The target is a DUF2188 domain-containing protein from Hyphomicrobiales.

Target sequence: MPIYRLEPVDRDSPHWQRSWHRDVCLVGAASEAEARELAAAVFDQVVRHQGREPLVAPWSNKDLVTCTEADSVPDHMAEGMVALPDGLGGWQLRGQGVDSTEIDS

Starting minibinder sequence: SKMTEEEIIELISEPVERFENFKEKARKNGSLSLEFILKLKDIGDELLEELLDKVEDDDDFDRAREILYDFFRDAMFFRRQ

Predicted structure:
Amino acid sequence: MPIYRLEPVDRDSPHWQRSWHRDVCLVGAASEAEARELAAAVFDQVVRHQGREPLVAPWSNKDLVTCTEADSVPDHMAEGMVALPDGLGGWQLRGQGVDSTEIDS
Amino acid sequence: SKMTEEEIIELISEPVERFENFKEKARKNGSLSLEFILKLKDIGDELLEELLDKVEDDDDFDRAREILYDFFRDAMFFRRQ
């Protein structure tokens, strides 16, 4: 099962204003298209624009984000998971799952 | 821009409190799931729509959006000391 590396091409692009995450991520998915879909679902902002012009949703845009199979994959990375840079050269994994303690107010 | 950073923070103080409260719950639980990020995103997206109603100047809105992004990023990573 592939793990994709999604990396911003130009972090200075104004379209990054439309994203809650603006750095590299890893995505476990069956295809590039599915990897981009998951990243977009998790990170694209619903407000498409205000003022000057529409902002493009970056994670699905091949000009804004490259998507390649990852060379180095953290342990336990699986389909449906996203990994975020931990600032130390490693990854923080975010998986799917139901955890009542995380939902509790 | 018509607003200072301080004025923008005051305008979004209630939204920011929601981020901080949600971040504290996540810290107490110790675990970060994709569901946590999706819930944080729902909060952030709702707050952006509120800002569209409250902020008339486009440049002020864009600055407020960037301030919210900074709070979101901090909440997502637990990196603040």

All structures here are computed, as is every judgment that a change strengthens, weakens or preserves binding; nothing is measured.

The first variant combines I37E, D45E and R65Y. In the parent, the best design so far, Ile37 rests on the target's Val42 and Arg94, Asp45 hydrogen-bonds to its Trp20 and Val46 backbone, and Arg65 to its Gln45 and Val47 backbone. With these substitutions, predicted binding becomes far weaker. No reliable pose emerges, perhaps because a charge lands on a nonpolar patch while both hydrogen-bonding side chains change.

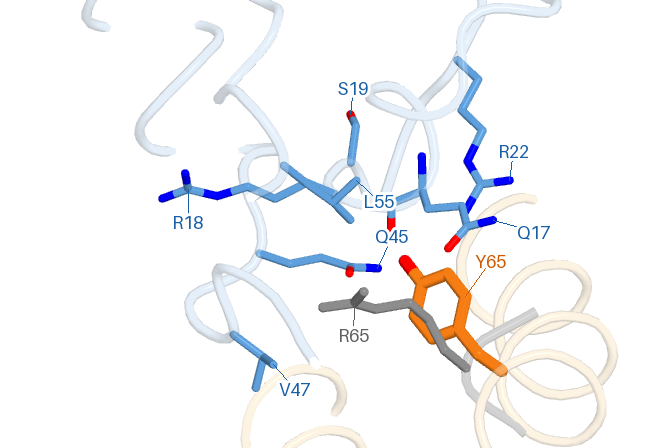
R65Y on the parent's pose near target Gln17, Gln45 and Val47, with the old side chain gray, the new orange and the target blue. Dashes in these pictures mark polar contacts in a single prediction; only those that persist from model to model count as bonds in the text.

Next, R65Y is paired with L34H, replacing a leucine that lies against the target's Val42, Val82 and Arg94. The predicted interface is far worse than the parent's. Again the binder cannot be placed confidently. The shared R65Y is a suspect, though polar histidine may also suit the valines poorly.

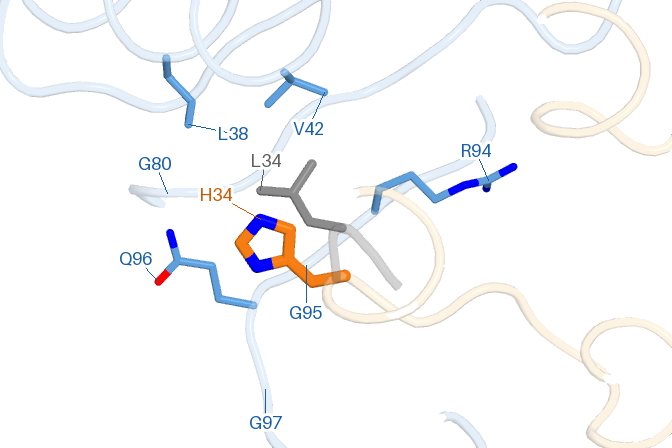
L34H on the parent's pose, near target Val42 and Arg94.

L32V, L48F and F61M alter residues touching, respectively, the target's Arg94; Trp20, Gln45 and Val47; and Val47 and Gln50. This variant is expected to bind far less strongly. Val32 still reaches target Arg94, but Phe48 keeps only Val47 and Met61 has no stable partner, suggesting that shape matters here as well as hydrophobicity.

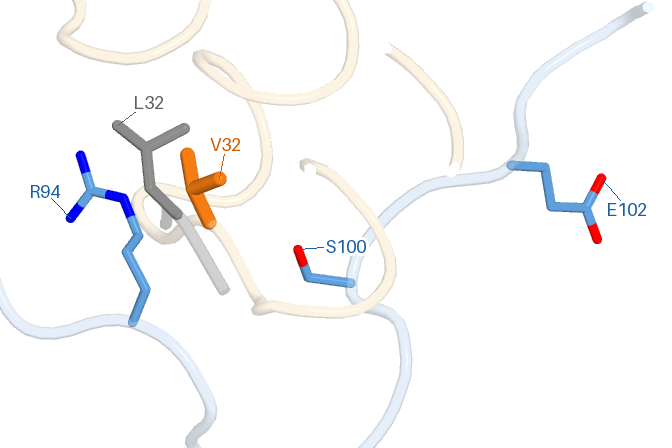
L32V beside target Arg94.

L32Y and D62N change the leucine on target Arg94 and an aspartate that grazes target Gln17. The result is a predicted hit comparable to the parent, which is retained. Tyr32 hydrogen-bonds to Arg94 through its backbone and Asn62 stays peripheral, so neither side chain seems to add much.

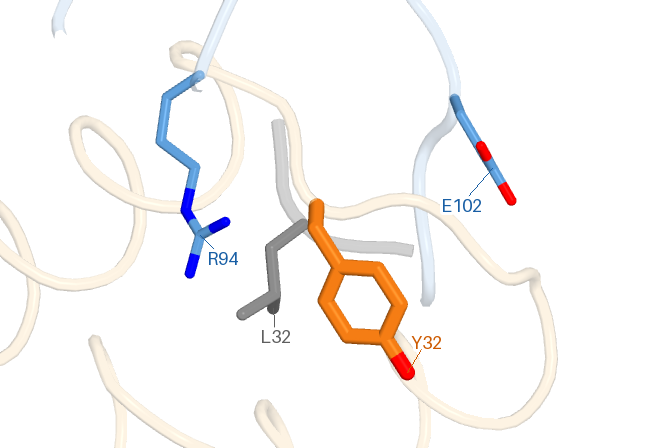
L32Y near target Arg94 and Glu102.

E66R and F77W replace a glutamate salt-bridged to target Arg22 and a phenylalanine lying on target Leu84 and Pro85. Built from the same parent, this is the weaker binder in prediction. Arg66 loses the bridge, as like charges would, and Trp77, possibly too bulky, only brushes target Leu84 and Gln92.

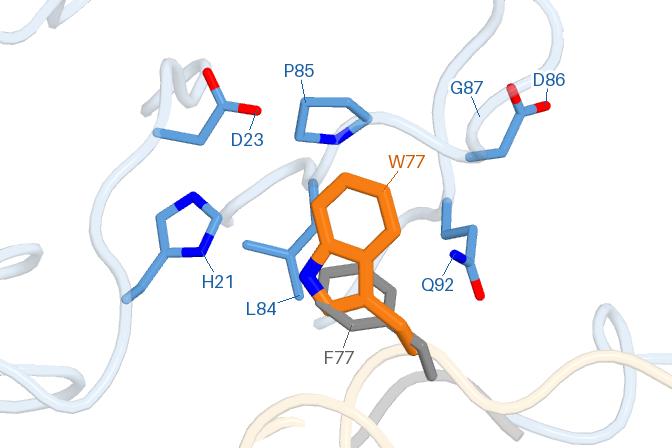
F77W near target Leu84, Pro85 and Gln92.

D45W, D58N and M76Q come next. Asp45 bonds to the target's Trp20 and Val46, Asp58 touches its Gly51, and Met76 sits on its His21 and Leu84. Once they are introduced, the binder is predicted to be far weaker, with no dependable pose. Tryptophan cannot accept hydrogen bonds as aspartate does, and glutamine is more polar than methionine; either could be responsible.

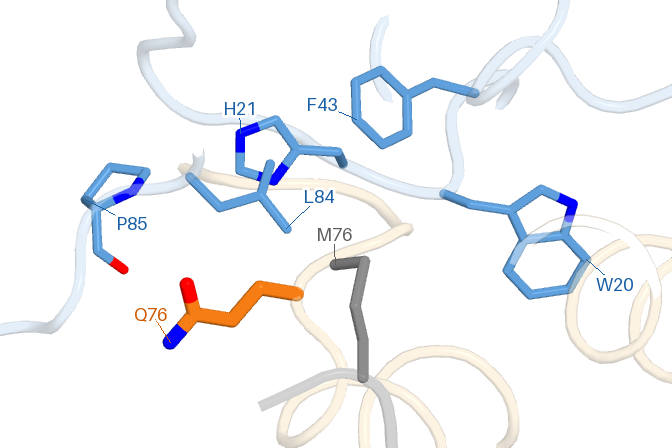
M76Q on the parent's pose, near target His21 and Leu84.

E35D shortens a residue with no stable contact, while F61Y adds a hydroxyl to the ring on target Val47 and Gln50. The interface is computed to be about equal to the parent's, and neither is kept. Asp35 remains free and Tyr61 just grazes target Val47 and His49, so close packing at 61 may be dispensable.

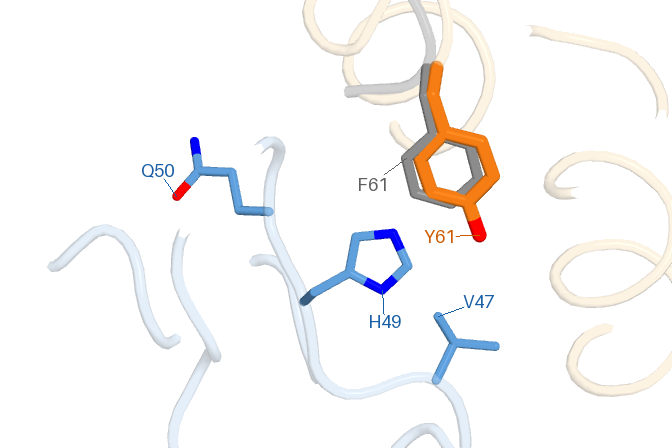
F61Y near target Val47, His49 and Gln50.

S31K, K41V and E66Q follow. Ser31 has no steady partner, Glu66 pairs with target Arg22, and Lys41 lies along the target's Trp20, Ala41, Val42 and Phe43 to hydrogen-bond with its Asp44 backbone. Predicted binding is far weaker than the parent's. Lys31 is unengaged, Gln66 keeps a hydrogen bond to Arg22, and Val41 reaches only Trp20. Losing lysine's long reach is a likely cost.

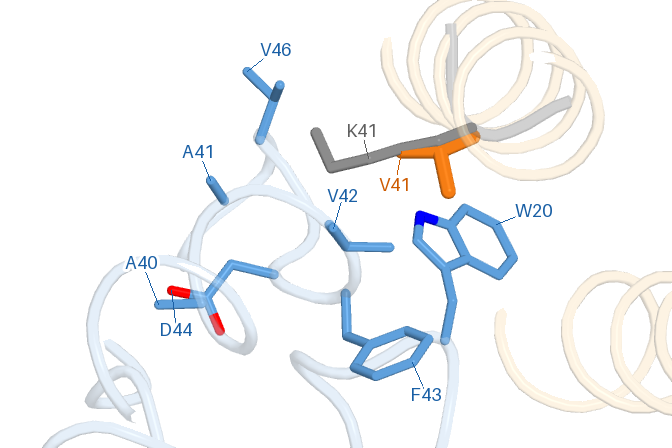
K41V near target Trp20, Val42, Phe43 and Asp44.

S33T and L34V change a loop serine that skims the target's Arg94 and Gly95, and the neighbouring leucine on its Val42, Val82 and Arg94. This is a stronger predicted hit and becomes the parent. Thr33 meets target Gly95 and hydrogen-bonds to Asp99; Val34 trades target Val42 for Met81 and forms a backbone-to-backbone hydrogen bond with Gly95. The compact, branched pair may let the main chains approach more closely.

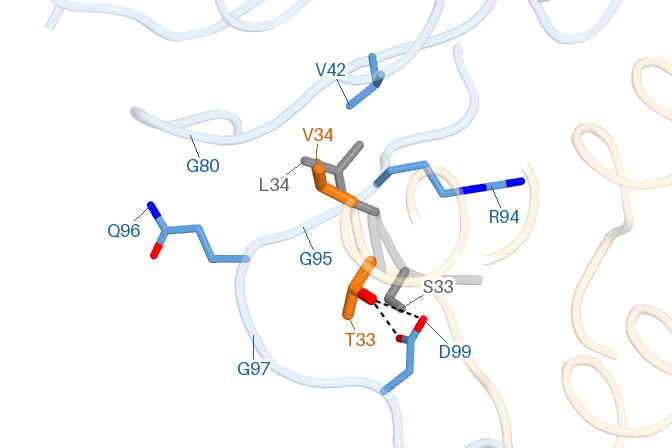
L34V and S33T near target Arg94, Gly95 and Asp99.

K39L and L52R replace residues touching target Ile103 and Gln50, respectively. Relative to the new parent, this variant is predicted to be much the weaker binder. Leu39 disengages, Arg52 moves to target Arg48, and the binder's Arg65 loses its hydrogen bonds to the target backbone. New salt bridges to Arg48 apparently do not compensate.

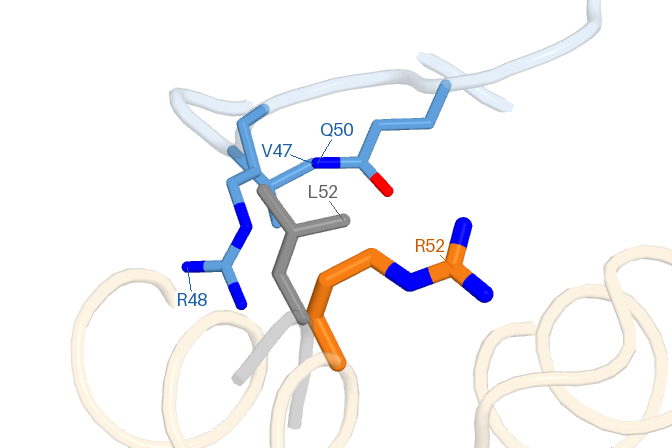
L52R near target Arg48 and Gln50.

S31T and D58I alter a serine hydrogen-bonded to target Thr101 and an aspartate against target Gln50 and Gly51. With both in place, the modelled binding becomes far weaker. The pose shifts: Thr31 loses its partner, Ile58 meets target Arg48, and the binder's Val34 leaves its nonpolar patch, which probably matters more than the new contacts.

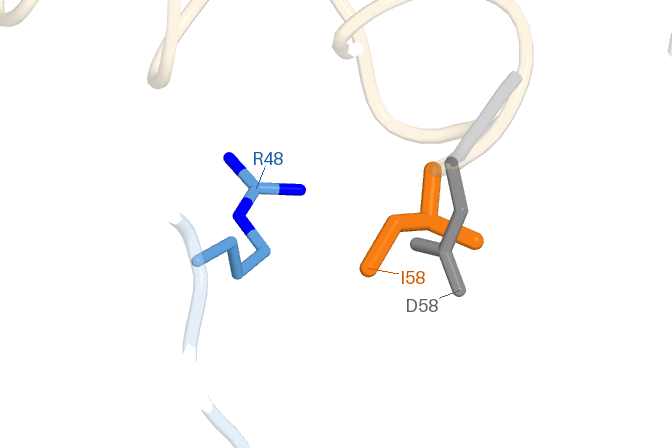
D58I beside target Arg48, with the parent laid onto the new pose.

I37L, D58P and F72H change residues that touch, in turn, the target's Phe43 and Arg94, its Gln50 and Gly51, and its Trp20. The predicted interface is better than the parent's, and all three are carried forward. Leu37 lies on target Val42 and Arg94, Pro58 on Arg52, and His72 stays on Trp20. Proline may steady the start of the third helix and leucine may fit better, but their contributions cannot be separated.

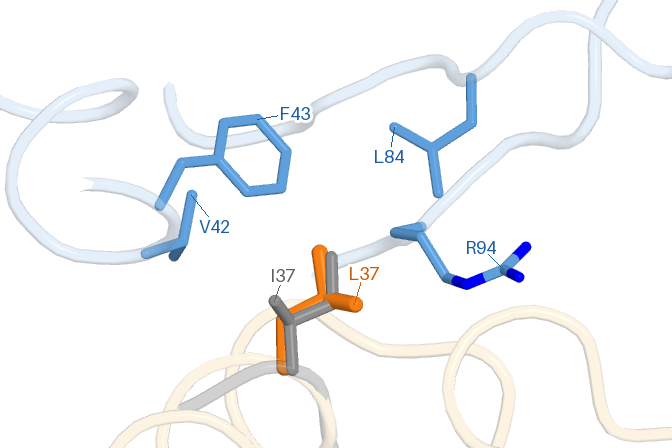
I37L among target Val42, Phe43 and Arg94.

Next are G30N, L38K and F77L. Gly30 bonds through its backbone to the target's Thr101, Leu38 covers its Ala41 and Val42, and Phe77 its Leu84 and Gln92. The variant is expected to bind about as strongly as the parent, which stays. Asn30 disengages, Lys38 keeps Val42, and Leu77 keeps Leu84. A new contact between binder Phe78 and target Arg94 may offset the losses.

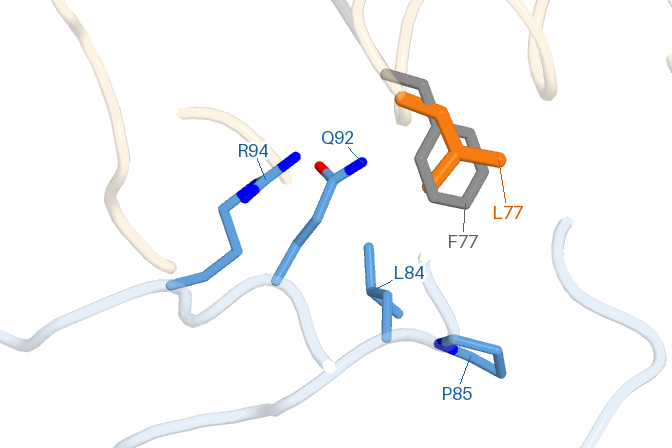
F77L near target Leu84, Gln92 and Arg94.

F77L is then combined with N21E, at a binder position with no steady contact. This is a weaker predicted hit than the parent. Glu21 stays free and Leu77 again keeps only target Leu84, while binder Phe22 and Lys39 lose contacts with the target's tail. Since F77L was tolerated before, extra negative charge facing that acidic tail may be the problem, though the accompanying substitutions differ.

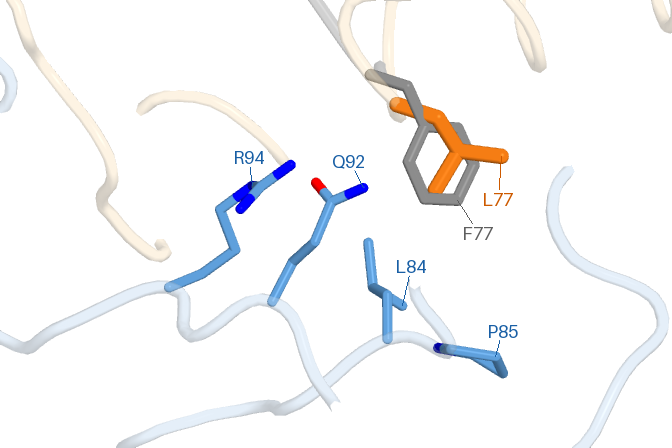
F77L, from the variant with N21E, near target Leu84 and Gln92.

K25Y and D62N replace a lysine salt-bridged to target Asp104 and an aspartate that now bonds to target His49 and Arg52. Against the parent, this is computed to be by far the weaker binder. Neither new residue holds a contact, and the pose shifts. D62N seemed harmless when position 62 was peripheral; here it plausibly costs a useful salt bridge, as does K25Y.

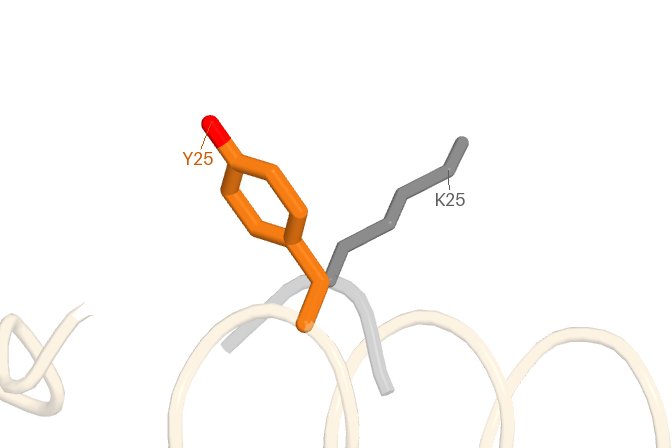
K25Y, with the parent laid onto the new pose.

V34K and E66K put lysines in place of the valine on target Met81, Val82 and Arg94 and the glutamate paired with target Arg22. Once they are introduced, predicted binding is far weaker. The binder shifts, with Lys34 reaching only target Leu38 and Lys66 nothing stable. Both introduce positive charge near a target arginine, which is probably unfavourable.

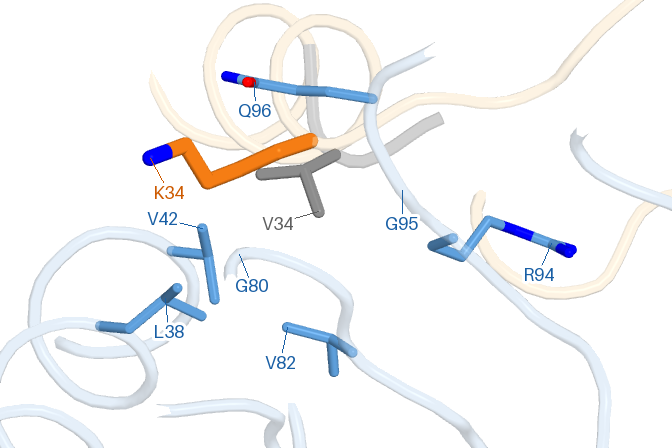
V34K near target Leu38, Val82 and Arg94.

K41E, E46K and E49D change the lysine stretching from target Trp20 to Asp44, an unengaged glutamate, and a glutamate on target Val47. The interface is predicted to be far worse, and no credible pose is found. Glutamate at 41 cannot donate lysine's hydrogen bond and would face the acidic Asp44, making it the likeliest cause.

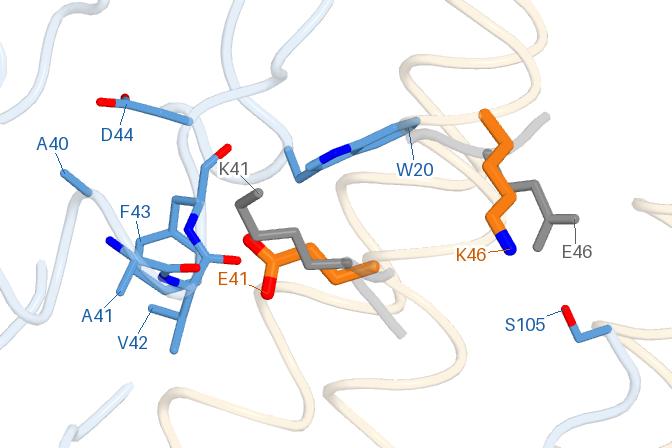
K41E and E46K on the parent's pose, with target Trp20, Val42 and Asp44.

The best design overall carries S33T, L34V, I37L, D58P and F72H. It is predicted to bind far better than the starting design, with a confidently modelled interface.

Final sequence: SKMTEEEIIELISEPVERFENFKEKARKNGSLTVEFLLKLKDIGDELLEELLDKVEDPDDFDRAREILYDFHRDAMFFRRQ

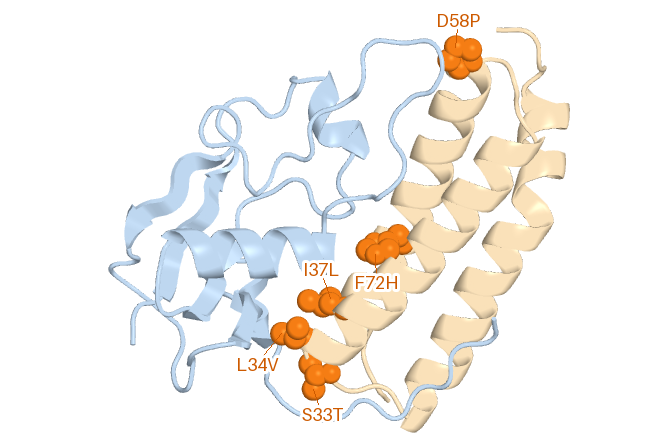
The final complex, target pale blue and binder pale orange, with side chains that differ from the start as orange spheres.

Because the substitutions came in groups, what this target wants is inferred from combinations. The predictions favor threonine and valine at binder positions 33 and 34, close to the target's Gly95, Met81 and Val82, and an aliphatic residue at 37 against its Val42 and Arg94. Around the target's Trp20 and residues 41 to 47, they favor retaining the long Lys41, the hydrogen-bonding Asp45 and Arg65, and Leu48. Histidine serves at 72 and proline at 58, while Met76 and Phe77 cover target Leu84.

At the edges, the predictions favor complementary charges: binder Lys25 and Lys39 toward the target's Asp104 and Asp99, and binder Asp62 and Glu66 toward its Arg52 and Arg22. They disfavor variants that put polar or charged residues at 34 or 37, shorten or acidify 41, add bulk at 45 or 48, replace Arg65 with tyrosine, or remove those salt bridges.